# Tuning a nanobody against a DUF4176 protein

The target is a small DUF4176 domain-containing protein from the bacterial family Staphylococcaceae. The site considered here consists mostly of beta strands and neighboring loops, along with the end of the chain.

Target sequence: METIGSIIYLKEGSQKLMIINRGPIVEIENQKYMFDYSACKYPIGVVEDEIYYFNEENIDSVIFKGYSDQDEVRFQELFENMKQNLDSEIQRGEVTQQ

Starting nanobody: QVQLVESGGGVVQPGRSLRLSCAASGFTLSSYDMGWYRQAPGKQRELVASIFAGVFLIRYADSVKGRFTISRDNSKNTMYLQMNSLKPEDTAVYYCAKKARRFSDEAGYWGQGTQVTVSS

A model of the two together, with the target as the first chain:
Amino acid sequence: METIGSIIYLKEGSQKLMIINRGPIVEIENQKYMFDYSACKYPIGVVEDEIYYFNEENIDSVIFKGYSDQDEVRFQELFENMKQNLDSEIQRGEVTQQ
Amino acid sequence: QVQLVESGGGVVQPGRSLRLSCAASGFTLSSYDMGWYRQAPGKQRELVASIFAGVFLIRYADSVKGRFTISRDNSKNTMYLQMNSLKPEDTAVYYCAKKARRFSDEAGYWGQGTQVTVSS
Repeated sequence: METIGSIIYLKEGSQKLMIINRGPIVEIENQKYMFDYSACKYPIGVVEDEIYYFNEENIDSVIFKGYSDQDEVRFQELFENMKQNLDSEIQRGEVTQQ
Repeated sequence: QVQLVESGGGVVQPGRSLRLSCAASGFTLSSYDMGWYRQAPGKQRELVASIFAGVFLIRYADSVKGRFTISRDNSKNTMYLQMNSLKPEDTAVYYCAKKARRFSDEAGYWGQGTQVTVSS
């Protein structure tokens, strides 16, 4: 799992994105979805309605790996446990087919 | 000037396939939430498939799931609907639309529509 501050490209994009969140939950057409990540445009930062939501399999390449320490390691362990106990009302975000 | 032009409709036998196209001009298609909708005679317009800006998520109506595929080609500013295993109940005018707001099933701007007729 990529860290906050990582810079990536998506498979269907040429925009540099910076990861700002893990496990964001969004309501889309009255259904709650959890994605692995949200990101903003690099280097602009967070702009309303310009937040990207995607999963690990949507990443094409990682240009820069963000900061990681023991807090990050513990976060990833807790995050995996939370994913296993996710509320039944929350679906995993689906990968866009080509 | 915002414009959406649907094409690819026609008359086909049940079980066959069609591919609809939606050419967009006046805006960048990939920057907006988009959808395909259809209206059968005497029925309300219904959402068929959605594709979202900046989100790797696609949603389908239950009646078309597994048979229809929405996609887009950003280099051509064009959205597609691949319709496989067509049934008579798929007969409708098909519209592409720019969604009224993010993450909504409500359409804000419509194309002219293309007729799809599935009959023996």

Every structure and binding effect below is a computer prediction, with nothing measured in the lab. Residues are numbered sequentially along each chain, without an antibody numbering scheme. Each step mutates the template, meaning the best design so far, and only improvements are carried forward.

## 1. What happens when Leu57 becomes Asn?

Leu57 to Asn, in the nanobody's CDR2 loop, is expected to reduce affinity. A greasy side chain gives way to a polar amide of similar size. Neither the starting design nor this variant can be placed reliably on the target, so no particular contact explains the result.

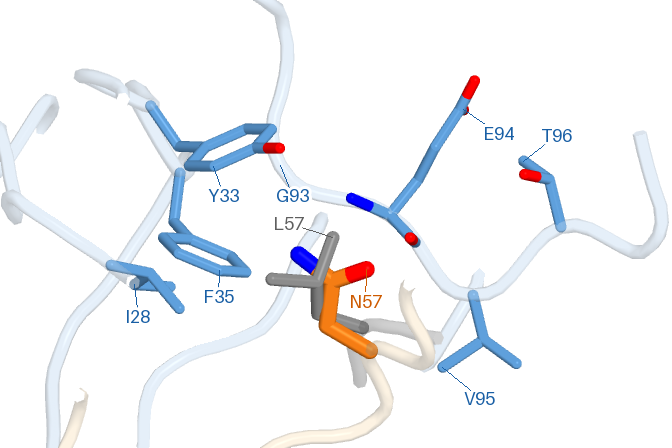
Leu57 to Asn, with the old side chain in gray, the new one in orange, and target residues including Ile28, Tyr33 and Phe35 in blue. Only one of the repeated predictions is pictured each time, with dashes for its possible hydrogen bonds; a bond that most other predictions lack is treated as absent in the text.

## 2. How does Tyr fare in place of Ile58?

Predicted affinity falls with Ile58 to Tyr. This CDR2 mutation trades a branched aliphatic group for a larger aromatic ring. The binding geometry remains uncertain, which leaves the cause open.

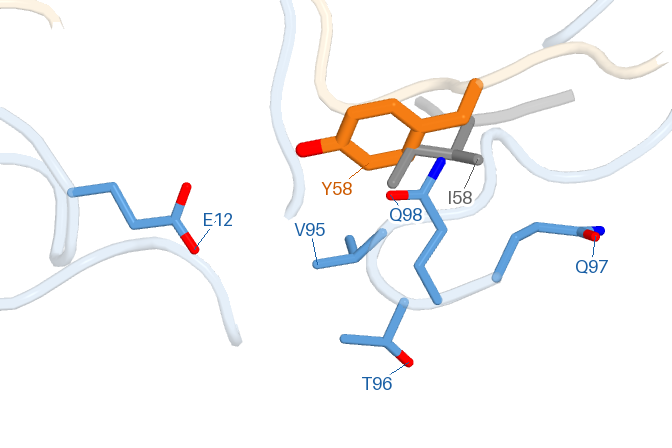
Ile58 to Tyr, with target residues Glu12 and Val95 through Gln98.

## 3. What does Asn do in place of Ser104?

Ser104 to Asn, in CDR3, is expected to lower affinity. Both side chains are polar, though the amide takes more room. Without a dependable model of either complex, we cannot tell whether that matters.

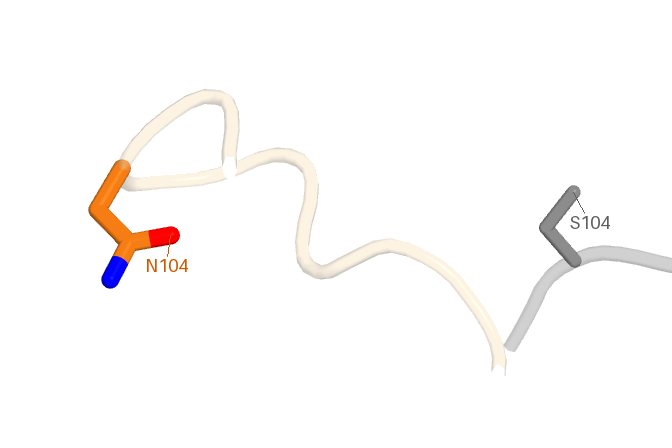
Ser104 to Asn, with the old binder laid onto the new pose and no target residue close enough to draw.

## 4. What if Ser50 becomes Trp?

A reduction in affinity is expected from Ser50 to Trp. The mutation puts the largest side chain where CDR2 has a small hydroxyl group. Crowding is conceivable, but neither design settles into a clear orientation that could show it.

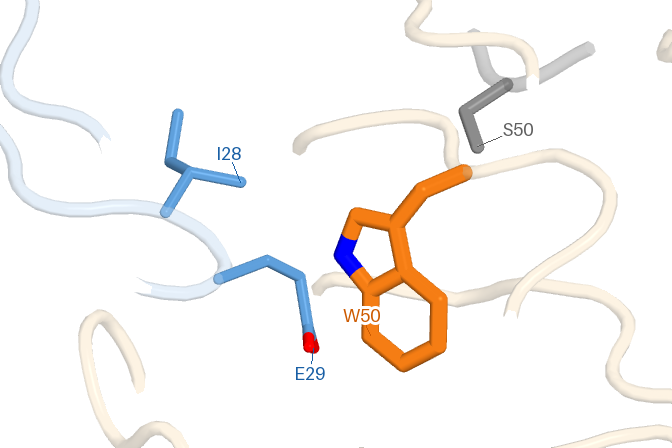
Ser50 to Trp beside target residues Ile28 and Glu29.

## 5. How do Val58 and Phe102 perform together?

Ile58 to Val with Arg102 to Phe is expected to reduce affinity. One trims a carbon from CDR2, and the other swaps a positive charge in CDR3 for an aromatic ring. The interface is still unresolved, and the two effects cannot be separated.

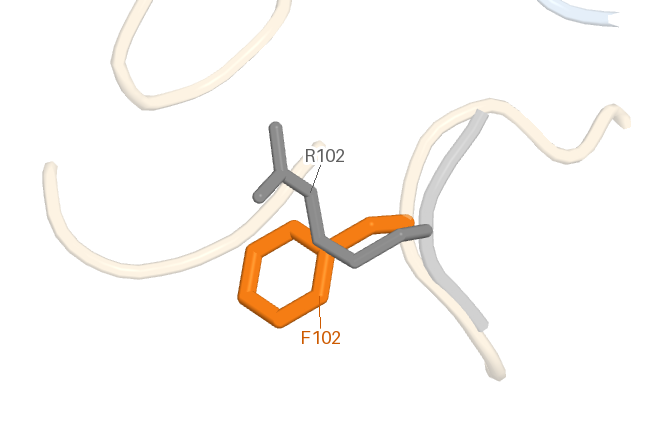
Arg102 to Phe, with the old binder superimposed on the new pose and no target residue within drawing range.

## 6. What comes of pairing Pro56 with Met57?

Phe56 to Pro with Leu57 to Met is expected to enhance affinity greatly, and this variant becomes the template.

Where the starting design has no trustworthy placement, CDR2 now has a defined seat. Pro56 rests against the target's Phe54 and Asn58 and forms a backbone hydrogen bond with its Thr96. Met57 lies on a hydrophobic patch made by target residues Ile28, Tyr33 and Phe35.

Proline restricts the backbone and may hold the loop in a suitable shape, while flexible methionine can adapt to a nonpolar surface. Because they arrive together, this step credits neither alone.

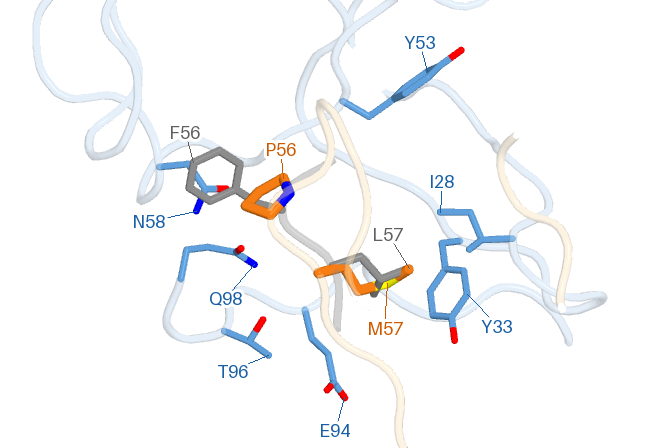
Phe56 to Pro and Leu57 to Met, with target residues including Ile28, Tyr33, Asn58 and Thr96.

## 7. What is the effect of Asn at position 103?

Phe103 to Asn is expected to reduce affinity sharply. In the template, this CDR3 ring covers the target's Val26, Ile28 and Tyr53, while its backbone hydrogen bonds to that of target Glu29. With Asn, the nanobody no longer docks convincingly. A small polar amide is probably a poor substitute for a ring that buries so much nonpolar surface.

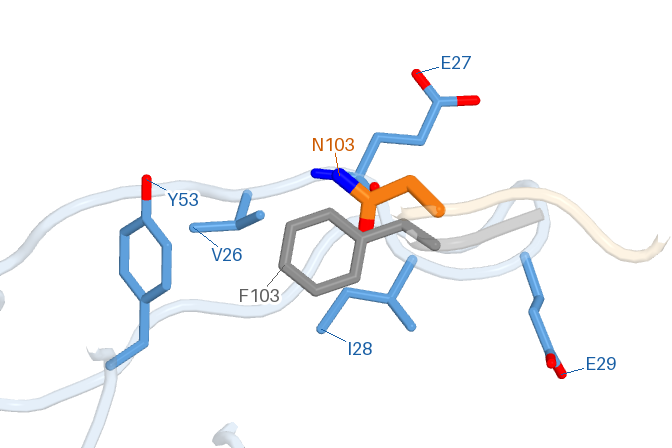
Phe103 to Asn, laid onto the earlier design's pose, with target residues including Val26, Ile28 and Tyr53.

## 8. Where do Thr51 and Gly59 take the design?

A large loss of affinity is predicted for Ile51 to Thr with Arg59 to Gly, both in CDR2. Ile51 has no consistent contact with the target. Arg59, however, lies against target Glu29, forms a salt bridge with it, and hydrogen bonds to both its backbone and target Tyr33.

The variant has no clear binding mode. Losing the arginine is the obvious suspect, although Thr51 could also disturb the loop's internal support.

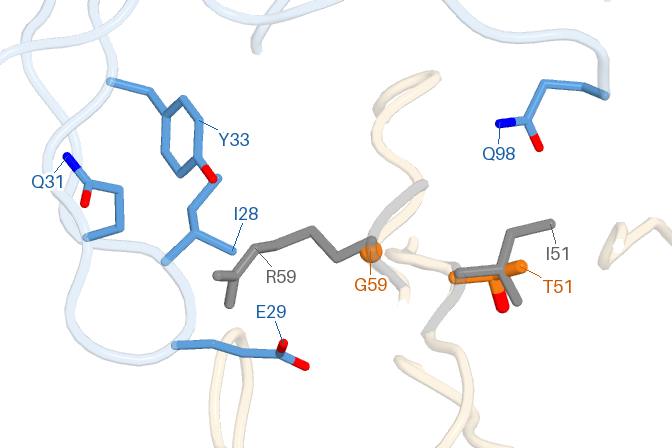
Arg59 to Gly and Ile51 to Thr, overlaid on the earlier pose, with target residues including Glu29, Gln31 and Tyr33.

## 9. How does Leu57 combine with Asn59?

Together, Met57 to Leu and Arg59 to Asn are expected to reduce affinity greatly, and the modelled complex becomes unreliable. Leucine keeps the hydrophobic character that suits the target's Ile28, Tyr33 and Phe35. Neutral asparagine cannot keep the salt bridge to target Glu29, making it the likelier cause, though this pair cannot establish that.

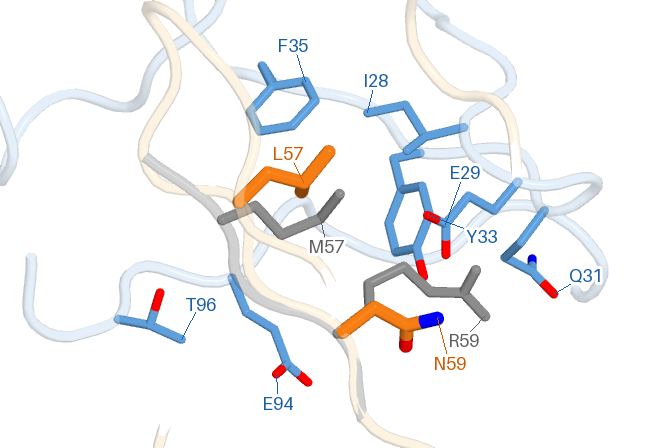
Met57 to Leu and Arg59 to Asn, placed on the earlier pose, with target residues including Ile28, Glu29, Tyr33 and Phe35.

## 10. What do aromatic rings do at positions 55 and 102?

Expected affinity drops steeply with Val55 to Phe and Arg102 to Tyr. In the template, Val55 nestles against the target's Phe35 and Tyr53. Arg102 touches target Asp49 and hydrogen bonds to the backbone there and at target Ile51.

Phenylalanine may be too bulky for valine's place, and tyrosine cannot reproduce arginine's array of hydrogen bond donors. The variant lacks a credible pose, and either mutation could be responsible.

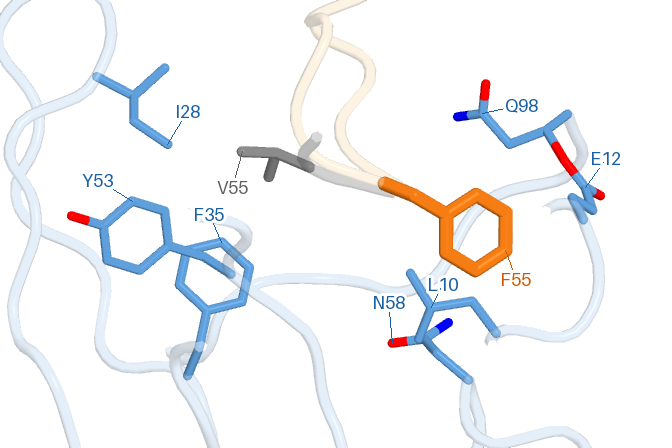
Val55 to Phe, laid onto the earlier pose, with target residues including Ile28, Phe35 and Tyr53.

## 11. What does Asn59 do by itself?

Arg59 to Asn alone is expected to reduce affinity by a wide margin. The nanobody again loses its defined placement, so this mutation is sufficient to account for the outcome of step 9. Asparagine can form hydrogen bonds, but it lacks the charge and reach that appear to let arginine engage the target's Glu29 and Tyr33 at once.

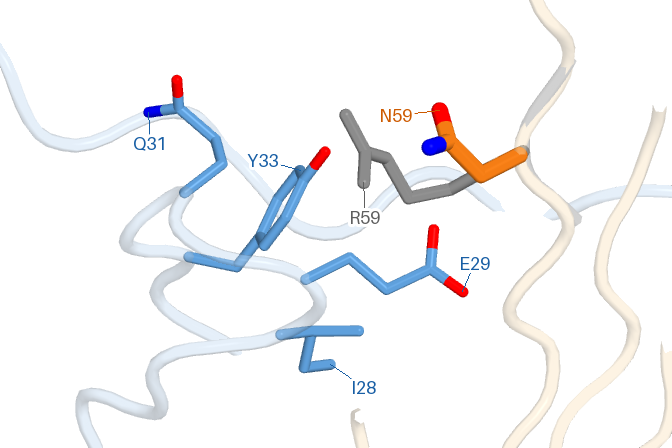
Arg59 to Asn, set on the earlier pose, with target residues Ile28, Glu29, Gln31 and Tyr33.

## 12. How does Gln compare with Arg59?

Arg59 to Gln also brings a large predicted reduction in affinity, with no reliable docking. Glutamine reaches farther than asparagine but is still neutral and shorter than arginine. An amide is evidently not enough here, which points to the salt bridge with target Glu29 as an important part of arginine's contribution.

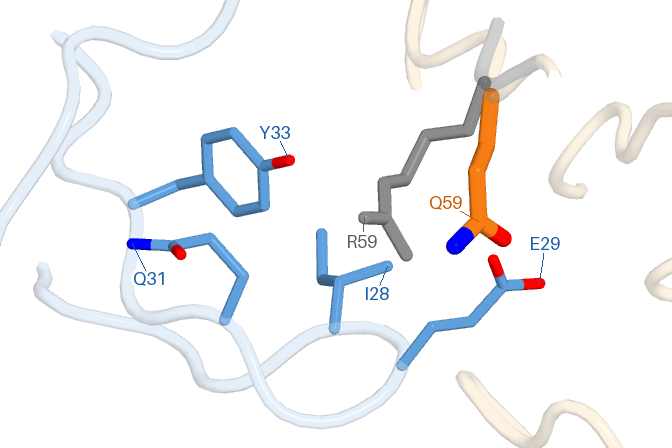
Arg59 to Gln, overlaid on the earlier pose, with target residues Ile28, Glu29, Gln31 and Tyr33.

## 13. What happens when Asp105 becomes Thr?

Asp105 to Thr is expected to enhance affinity, and it joins Pro56 and Met57 in the template. Both the old and the new CDR3 residue sit against target Glu29, so the partner is unchanged.

The likely difference is electrostatic. Aspartate puts a negative charge beside a negative glutamate, whereas threonine keeps the contact with a small, neutral side chain.

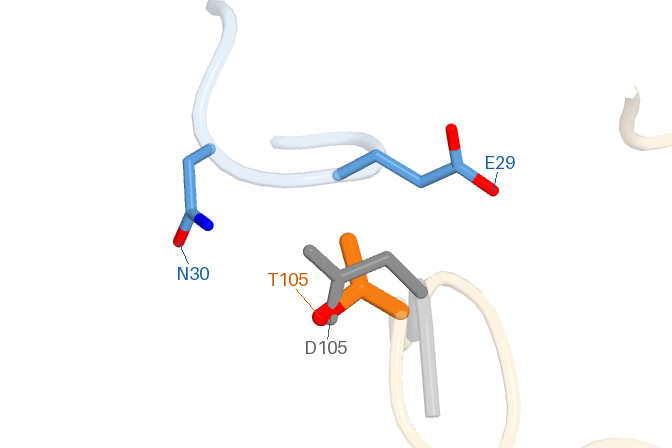
Asp105 to Thr beside target residues Glu29 and Asn30.

## 14. What results from Val56 alongside Asn59?

Pro56 to Val with Arg59 to Asn is expected to reduce affinity relative to the new template. There, Pro56 contacts the target's Phe54, Asn58 and Val95. Valine keeps the last two and adds a backbone hydrogen bond to target Tyr53, but leaves Phe54.

Asn59 hydrogen bonds to target Glu29, giving up the salt bridge and the bond to target Tyr33. The binder's Met57 also loses touch with the target's Phe35 and Gly93. Given step 11, Asn59 could explain the decline, so valine's own effect is unclear.

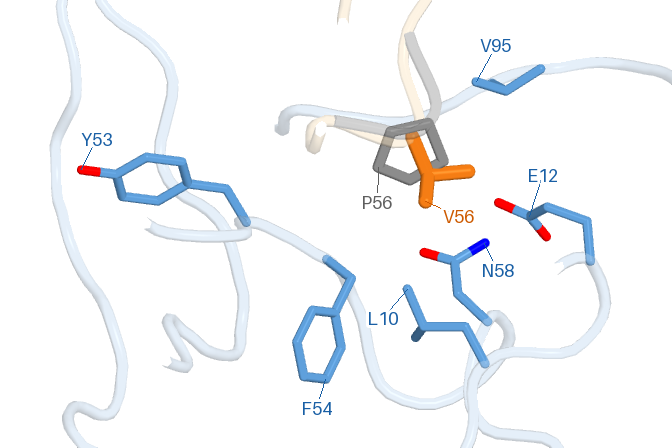
Pro56 to Val, with target residues including Tyr53, Phe54, Asn58 and Val95.

## 15. How does Phe57 fare with Asn59?

Affinity is expected to fall heavily with Met57 to Phe and Arg59 to Asn. The new ring still meets the target's Ile28 and Tyr33, but touches Glu94 in place of Phe35 and Gly93. Asn59 again offers only a hydrogen bond to target Glu29. Phenylalanine does not appear to compensate for the missing arginine, and whether it does harm of its own is unsettled.

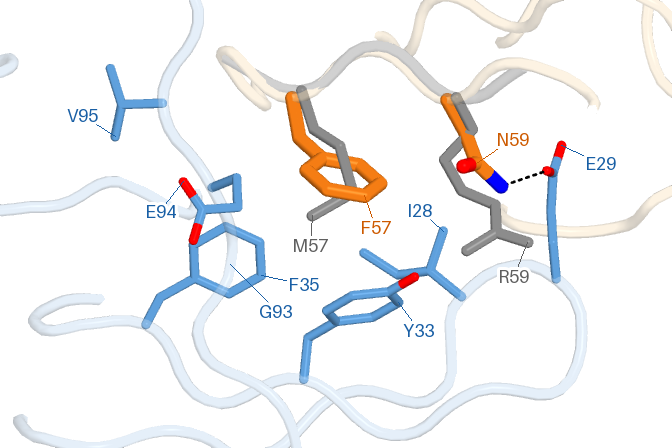
Met57 to Phe and Arg59 to Asn, with target residues including Ile28, Glu29, Tyr33 and Glu94.

## 16. What do larger side chains do at positions 54 and 55?

Gly54 to Ile with Val55 to Met is expected to reduce affinity severely. In the template, Gly54 forms a backbone hydrogen bond with target Tyr53, and Val55 fits against that residue and target Phe35. The variant cannot be positioned with confidence.

Glycine permits a close approach and backbone angles that branched isoleucine resists, while methionine is longer than valine. Either change might push this part of CDR2 off the target strand.

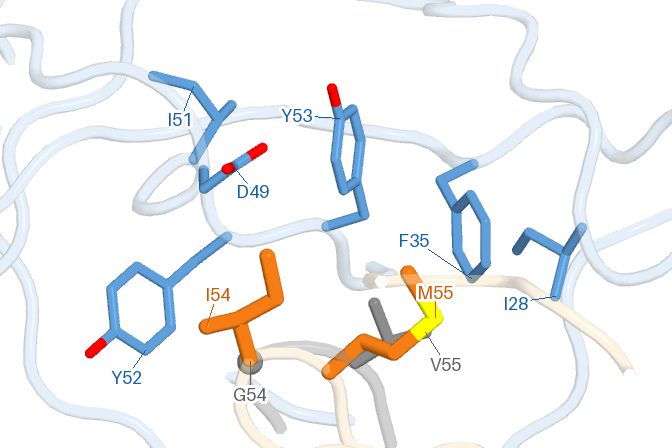
Gly54 to Ile and Val55 to Met, with target residues including Phe35, Tyr52 and Tyr53.

## 17. What if Phe103 becomes Gly?

A major reduction in affinity is expected for Phe103 to Gly. The backbone hydrogen bond to target Glu29 survives, but the ring's contacts with the target's Val26, Ile28 and Tyr53 disappear. The binder's Met57 also slips away from target Ile28 and Gly93.

New hydrogen bonds, from binder Ile58 to target Thr96 and from binder Arg102 to the backbone of target Asp49, do not make up the difference. Read alongside step 7, this suggests that hydrophobic packing is the main contribution of Phe103.

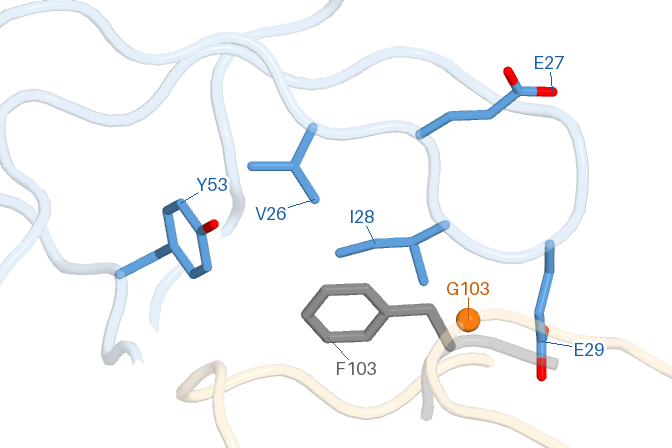
Phe103 to Gly, with target residues Val26 through Glu29 and Tyr53.

## 18. What does Leu57 do by itself?

Met57 to Leu is expected to enhance affinity, and the mutation is kept. Leucine, the residue found here in the starting design, stays on the target's Ile28 and Tyr33 while giving up Phe35 and Gly93. Next door, the binder's Pro56 exchanges its packing against target Val95 for a backbone hydrogen bond with it.

Touching more residues is therefore not always better. Leucine is less flexible than methionine and may fit the patch at a smaller cost in freedom of movement. The result also suggests that proline drives the gain in step 6, and supports blaming Asn59 in step 9.

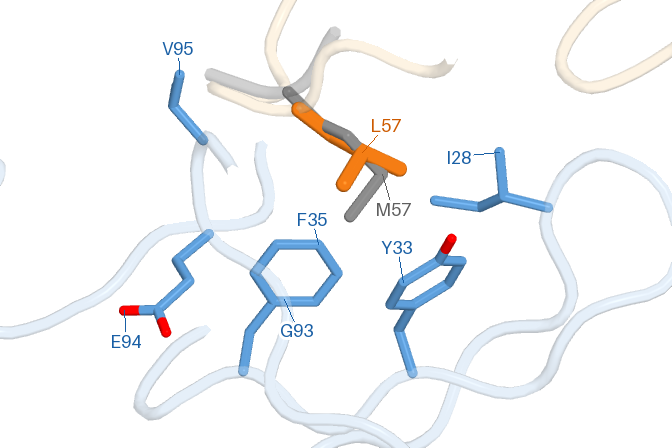
Met57 to Leu, with target residues including Ile28, Tyr33, Phe35 and Val95.

## The highest-ranked design

The best variant in the series comes from step 18: QVQLVESGGGVVQPGRSLRLSCAASGFTLSSYDMGWYRQAPGKQRELVASIFAGVPLIRYADSVKGRFTISRDNSKNTMYLQMNSLKPEDTAVYYCAKKARRFSTEAGYWGQGTQVTVSS

It differs from the start by Phe56 to Pro and Asp105 to Thr. Its predicted affinity is far higher, although the modelled interface carries only moderate confidence.

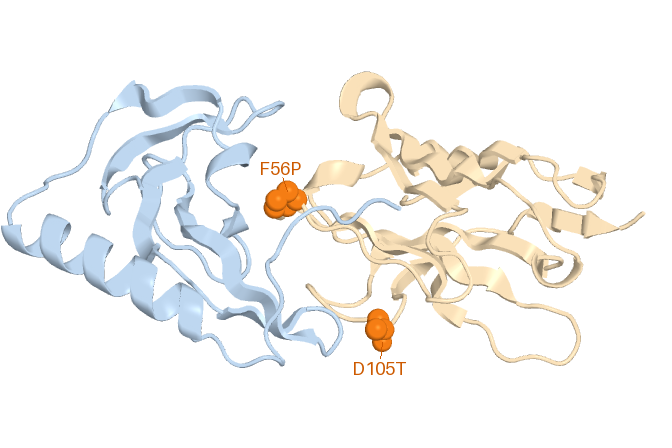
The whole final complex, with the target in pale blue, the binder in pale orange, and side chains that differ from the start as orange spheres.

## What this target wants from a binder

The predictions favor hydrophobic cover around the target's Ile28. The binder's Phe103 spans it along with target Val26 and Tyr53, while Leu57 covers it along with target Tyr33. Position 103 does far better with its aromatic ring than with Asn or Gly, and position 57 prefers leucine to methionine.

They also favor positive or neutral polar groups around the target's Glu29. The binder's Arg59 is central, since every variant that replaces it ranks lower, and Thr105 is preferred to an acidic residue. In the final model, binder Lys99 adds a salt bridge to the same glutamate and Ser50 adds a hydrogen bond.

In CDR2, the preferred shape is a compact run of Gly54, Val55 and Pro56, whose backbone bonds to the target's Tyr53 and Val95. The predictions argue against removing Arg59, shrinking Phe103 or placing negative charge beside target Glu29. Adding bulk at binder positions 54 and 55, or replacing Arg102 with an aromatic residue, also looks unfavorable, though that evidence comes only from paired mutations.